Interviewer: The target is a nucleotidyltransferase family protein from Paenibacillaceae: MRPHELFPIIERLEKCNITYSLGGSAVLYDLKLVDAVNDWDITVDCAKETLIEAIQDYDWAEQKSGDHPFASQYRIKIDSLNIEFIGYFALHTDHGVLRLPVSHVGTWDGIPVSSPEIWYVAYYLMNRKTKANLLLNYLKENRSTVNAALIRQLINTKMLNDELEQELGSLCN

The starting design is a 75-residue minibinder: SELRAMIRQTRRALRQAKTVDRIERLAEWARALRRALAEERARGGGHHHHQDDLDAADELLEELIRELLAARRQQ

Structure prediction before any mutation:
Amino acid sequence: MRPHELFPIIERLEKCNITYSLGGSAVLYDLKLVDAVNDWDITVDCAKETLIEAIQDYDWAEQKSGDHPFASQYRIKIDSLNIEFIGYFALHTDHGVLRLPVSHVGTWDGIPVSSPEIWYVAYYLMNRKTKANLLLNYLKENRSTVNAALIRQLINTKMLNDELEQELGSLCN
Amino acid sequence: SELRAMIRQTRRALRQAKTVDRIERLAEWARALRRALAEERARGGGHHHHQDDLDAADELLEELIRELLAARRQQ
Repeated sequence: MRPHELFPIIERLEKCNITYSLGGSAVLYDLKLVDAVNDWDITVDCAKETLIEAIQDYDWAEQKSGDHPFASQYRIKIDSLNIEFIGYFALHTDHGVLRLPVSHVGTWDGIPVSSPEIWYVAYYLMNRKTKANLLLNYLKENRSTVNAALIRQLINTKMLNDELEQELGSLCN
Repeated sequence: SELRAMIRQTRRALRQAKTVDRIERLAEWARALRRALAEERARGGGHHHHQDDLDAADELLEELIRELLAARRQQ
């Protein structure tokens, strides 16, 4: 799948001033850690009604609540485009609910792409160990790119377990 | 065609762009559309109506690039 296929949808988000970024496998692909993107995950920090207004003439459908550890406020799919929107992305932890705000470090063909720090934490919490380790190793090998302020923000939520907190903290040294 | 429509949409977005960040992302869009157009030419063969459509898309893309350069100078 190619990023320009998203341009009509992304322009809708921009026109409505929606805060968004590409997440999931797009983050891995942008960093050259995987070979393909088969679906689009777009995190949005906006009310569900605001998103629906932006995409109202597409074949959108709201999804039921996800299984553990999904704690986001909503999910909306456009199956014809292989897009899933994740509203106010959040995951359950042993300590509560961790909010993962929209952030972006760069762009892929002009579309904001989410931070590897955010998606490392997300994949870790979702028990997606292969993807989590790809991002962790990328961050270890590219320490100058590490967003220390974002890591401190995540640690200060007090929602992370000790292992994750120690691993993230070590990236800032 | 879809590429022509995306180029026209990108031009409209540029006219409304208010920030350096948005203008630079639209410049990346234009480069992505140029690659997509080149790929379509390589794939499409010699059918005359298809070539005319690609030529029209190239003309729109050149206009977009000129508009992007002008917008960057205003920043």

How does it sit?

Designer: All structures and outcomes here are computed, not measured. The binder's second helix lies across target Phe7 and a loop containing Asp109 and Gly110, making salt bridges to target Arg2, Glu11, Glu14 and Asp109. Its first helix touches target His4, Pro8 and Glu11. This design is our initial template.

Interviewer: Binder Glu28 hydrogen-bonds to target Thr107 and the Gly110 backbone, while binder Ala36 touches target His4. Is predicted binding gained or reduced with E28P and A36K?

Designer: Sharply reduced, with no reliable placement on the target. Proline may disrupt the helix and lysine may crowd His4, but their effects can't be separated.

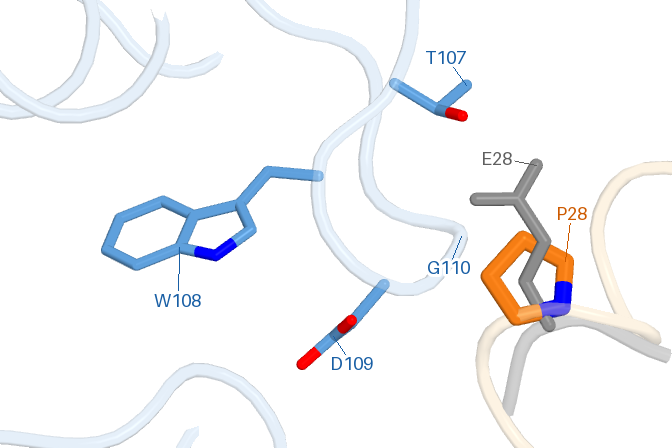
E28P overlaid on the template's pose near target Thr107, Asp109 and Gly110, with the old side chain gray, the new one orange and target residues blue. Only one of the repeated predictions is pictured each time, with dashes for its possible hydrogen bonds; the discussion ignores those that don't recur across predictions.

Interviewer: Does A36V alone, at that contact with target His4, make the modelled binding less or more avid?

Designer: More avid, so this becomes the template. Valine still touches His4, and its extra methyl groups probably fill the space better.

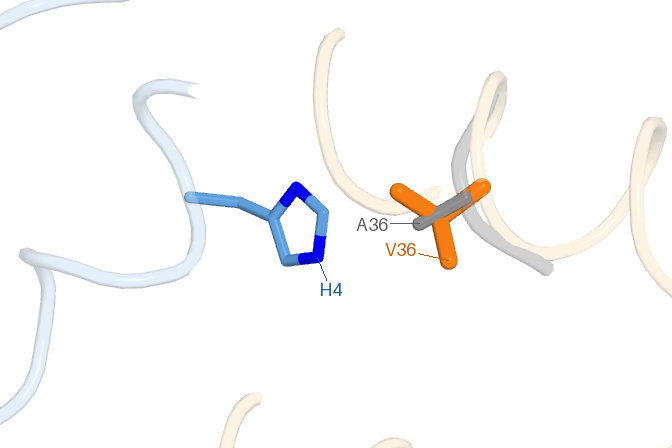
A36V beside target His4.

Interviewer: Binder Met6 rests on target His4 and Pro8. Binder Arg25 pairs with target Glu14 and lies against Thr107, Gly110 and Pro112. Before I order M6V with R25F, is it expected to hurt binding?

Designer: Yes, badly; no dependable complex emerges. Phenylalanine can't form the salt bridge and valine has less reach, so either could be responsible.

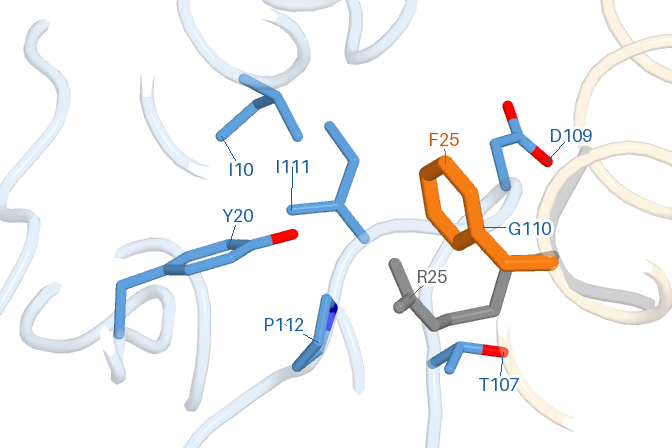
R25F overlaid on the template's pose near target Thr107, Gly110 and Pro112.

Interviewer: Binder Gln9 touches target Glu11, and binder Glu39 pairs with target Arg2. Where does Q9R with E39D land relative to the template?

Designer: Far below it in the predictions, with an uncertain pose. Aspartate may be too short to reach Arg2, or arginine may fit poorly despite the nearby acid.

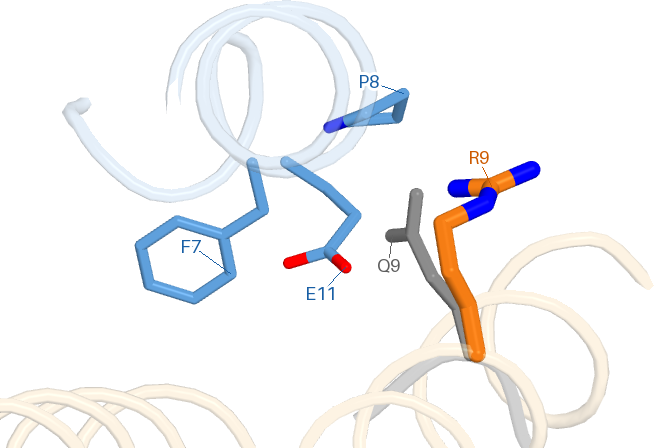
Q9R overlaid on the template's pose near target Phe7, Pro8 and Glu11.

Interviewer: Is computed binding gained or reduced with M6L and R22Q? Binder Met6 contacts target His4 and Pro8; binder Arg22 pairs with target Glu11 and touches Glu14.

Designer: Greatly reduced, and the binder has no settled position. Leucine is a conservative substitute, so I suspect the lost positive charge, though this variant doesn't isolate it.

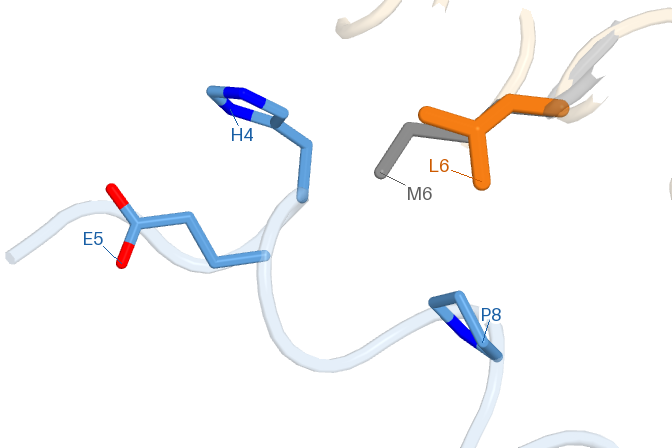
M6L overlaid on the template's pose near target His4, Glu5 and Pro8.

Interviewer: Binder Leu33 sits against target Phe7. Should the L33V variant bind less or more avidly?

Designer: Much less avidly, by prediction, with no trustworthy docking. Valine is shorter and less comfortable in a helix, so it probably covers the aromatic ring poorly.

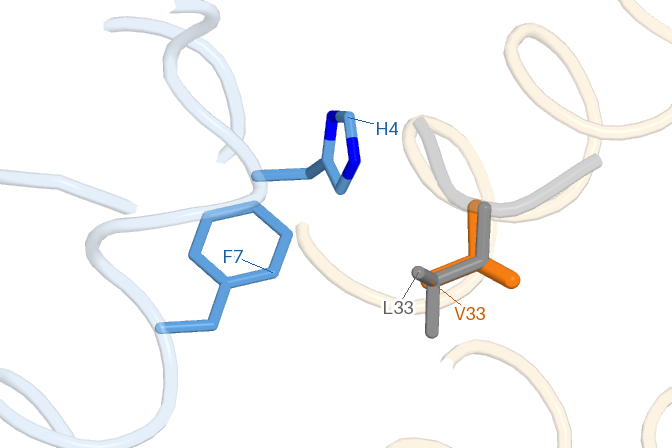
L33V near target His4 and Phe7.

Interviewer: Binder Glu28 hydrogen-bonds to target Thr107 and Gly110 beside Asp109. Binder Trp29 covers target Phe7, Ile10 and Glu11 and hydrogen-bonds to the Gly110 backbone. Would E28Q with W29R hurt binding?

Designer: No, it's predicted to help, and both changes enter the template. Gln28 keeps the hydrogen bonds without placing a negative charge beside Asp109. Arg29 gives up Ile10 and Gly110 but still touches Phe7, and forms salt bridges to Glu11 and Glu14. Both plausibly suit this acidic surface, so neither gets sole credit.

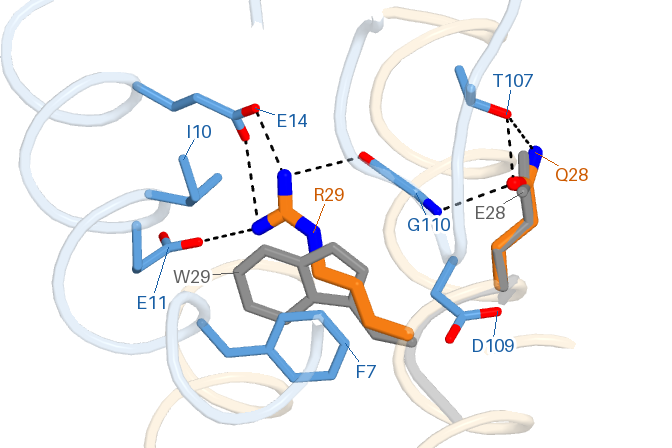
W29R and E28Q among target Phe7, Glu11, Glu14, Thr107, Asp109 and Gly110.

Interviewer: Where does R29E land, replacing the binder arginine that now contacts target Phe7, Glu11 and Glu14?

Designer: Far below the template, with no convincing modelled complex. Tryptophan was tolerated here, so a positive charge isn't essential, but a negative one is probably repelled by the target's glutamates.

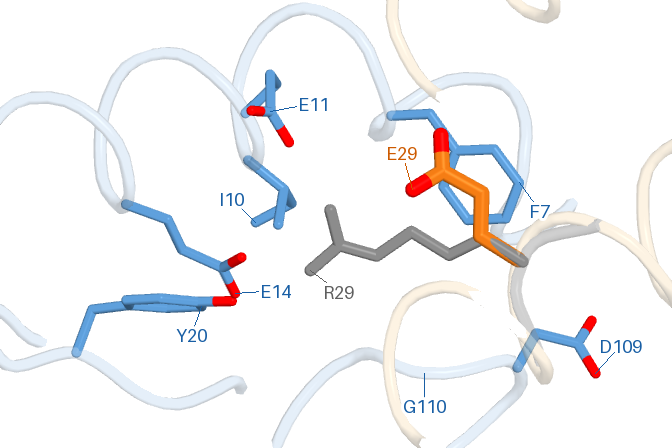
R29E overlaid on the template's pose near target Phe7, Glu11 and Glu14.

Interviewer: Binder Arg25 pairs with target Glu14 and reaches across Thr107, Gly110 and Pro112. Is predicted binding gained or reduced with R25E?

Designer: Heavily reduced, leaving the pose unresolved. Glutamate likely turns attraction into repulsion and covers less surface. The earlier phenylalanine variant also lacked this salt bridge.

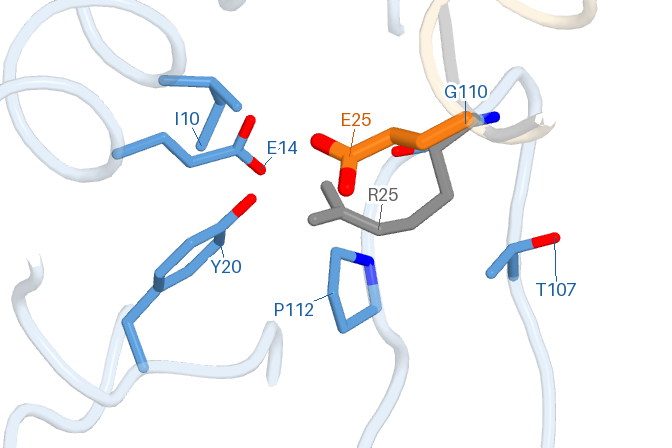
R25E overlaid on the template's pose near target Glu14, Thr107, Gly110 and Pro112.

Interviewer: Binder Arg22 pairs with target Glu11 and Glu14, and binder Glu39 with target Arg2. Is R22A with E39Q expected to bind less or more avidly?

Designer: Far less avidly, and it can't be placed reliably. Charge pairing disappears at both ends of the helix's contact strip, which may leave it poorly anchored.

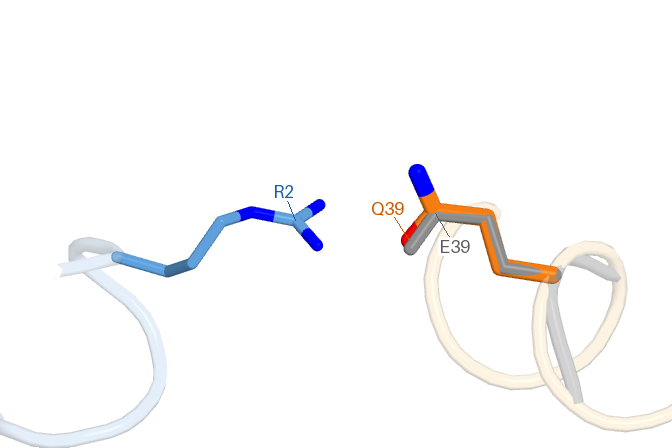
E39Q overlaid on the template's pose near target Arg2.

Interviewer: Binder Arg22 and Arg29 both pair with target Glu11 and Glu14, and Arg29 also touches Phe7. Before I order R22A with R29H, do the predictions say it hurts?

Designer: Yes, binding suffers severely, and no clear pose remains. Alanine and a mostly neutral histidine probably leave that acidic patch short of partners.

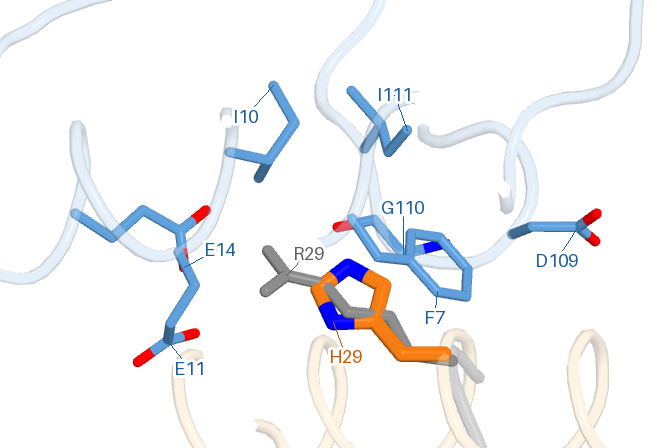
R29H overlaid on the template's pose near target Phe7, Glu11 and Glu14.

Interviewer: Where does L33H with E39Q land? These replace the binder's leucine against target Phe7 and its glutamate paired with target Arg2.

Designer: Far below the template, as computed. His33 still touches Phe7, but Gln39 makes no lasting contact. Binder Met6 leaves target His4 and Pro8, while binder Arg29 picks up target Gly110. A more polar neighbour for Phe7 and the missing salt bridge could both contribute.

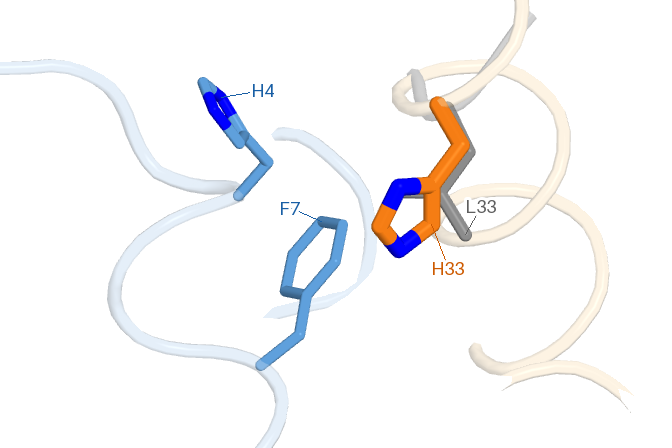
L33H beside target His4 and Phe7.

Interviewer: Binder Met6 lies on target His4 and Pro8, and binder Gln9 on target Glu11. Is modelled binding gained or reduced with M6L and Q9L?

Designer: Gained, and both join the template. Leu6 keeps the methionine's contacts, while Leu9 touches Pro8 as well as Glu11. Better nonpolar packing around the proline may outweigh the salt bridge that binder Arg29 loses with Glu11. Since Leu6 is accommodated here, R22Q looks the likelier cause of that earlier loss.

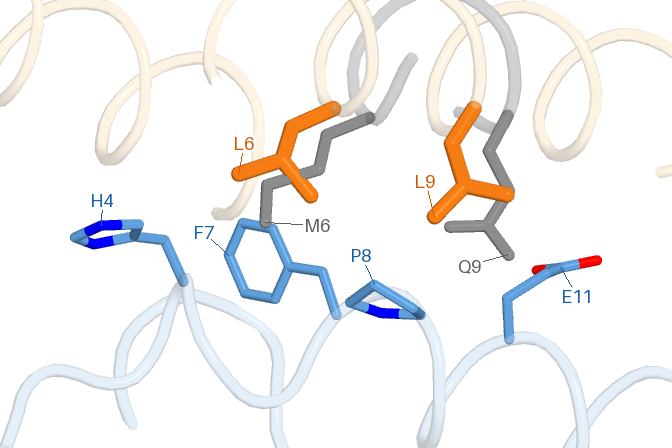
Q9L and M6L beside target His4, Phe7, Pro8 and Glu11.

Interviewer: Binder Val20 has no consistent contact with the target. Should V20A bind less or more avidly?

Designer: About equally in the predictions, so the template stays. Alanine makes no steady contact either, which probably explains the indifference.

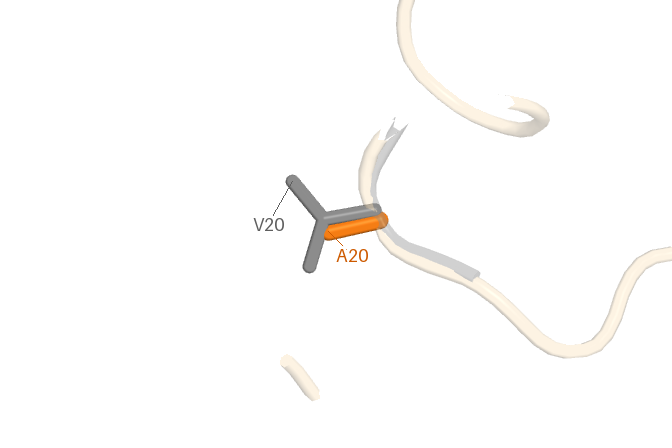
V20A, with no target residue close enough to draw.

Interviewer: Binder Arg22 pairs with target Glu11 and Glu14, whereas binder Leu68, in the third helix, has no regular target contact. Would R22M with L68V hurt?

Designer: Yes, predicted binding suffers. Met22 touches Glu14 but forms no salt bridge, and Val68 stays out of the interface. Binder Arg25 loses target Thr107, while binder Arg29 gains packing against target Gly110. The missing charge is the likely cause, though valine could also affect the fold.

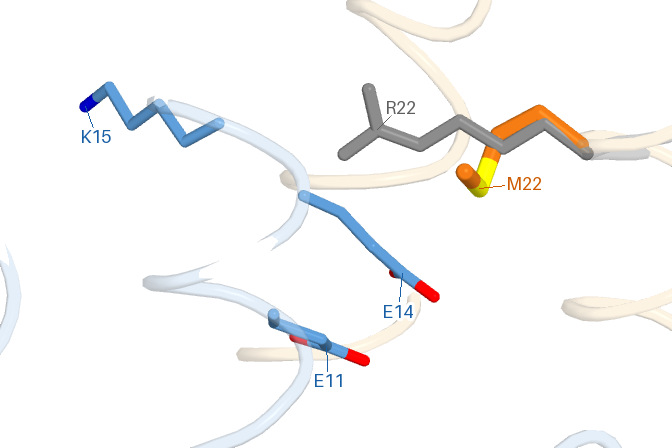
R22M beside target Glu11, Glu14 and Lys15.

Interviewer: Which design comes out best overall?

Designer: The template carrying M6L, Q9L, E28Q, W29R and A36V. It is predicted to bind far better than the start, with a confidently modelled interface: SELRALIRLTRRALRQAKTVDRIERLAQRARALRRVLAEERARGGGHHHHQDDLDAADELLEELIRELLAARRQQ

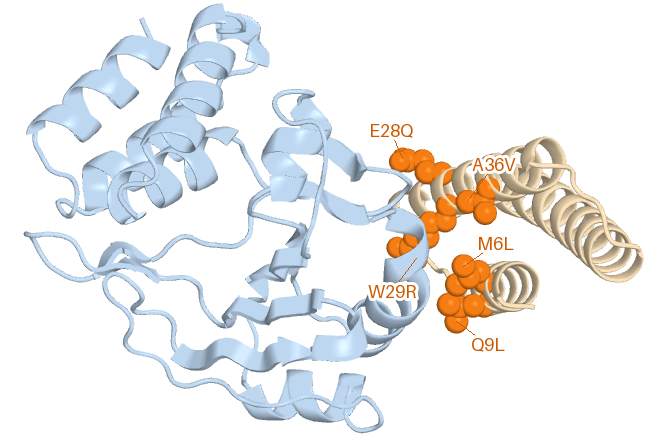
The final complex, with the target pale blue, the binder pale orange and the changed side chains as orange spheres.

Interviewer: What does this target want from a binder?

Designer: The predictions favor arginines at binder positions 22, 25 and 29, facing the target's Glu11 and Glu14 patch. They favor nonpolar packing nearby: binder Leu6 and Leu9 around target Pro8, Leu33 on target Phe7, and Val36 on target His4. Neutral, hydrogen-bonding Gln28 appears to suit target Thr107 and Gly110, and binder Glu39 seems worth keeping opposite target Arg2. Binder Ala32 against target Phe7 and Arg35 paired with target Asp109 persist, but are untested.

The clearest things to avoid are glutamate at binder position 25 or 29 and valine at 33. Removing Arg22, altering Glu39 and putting proline in the contact helix also look unfavorable, though that evidence comes only from paired changes.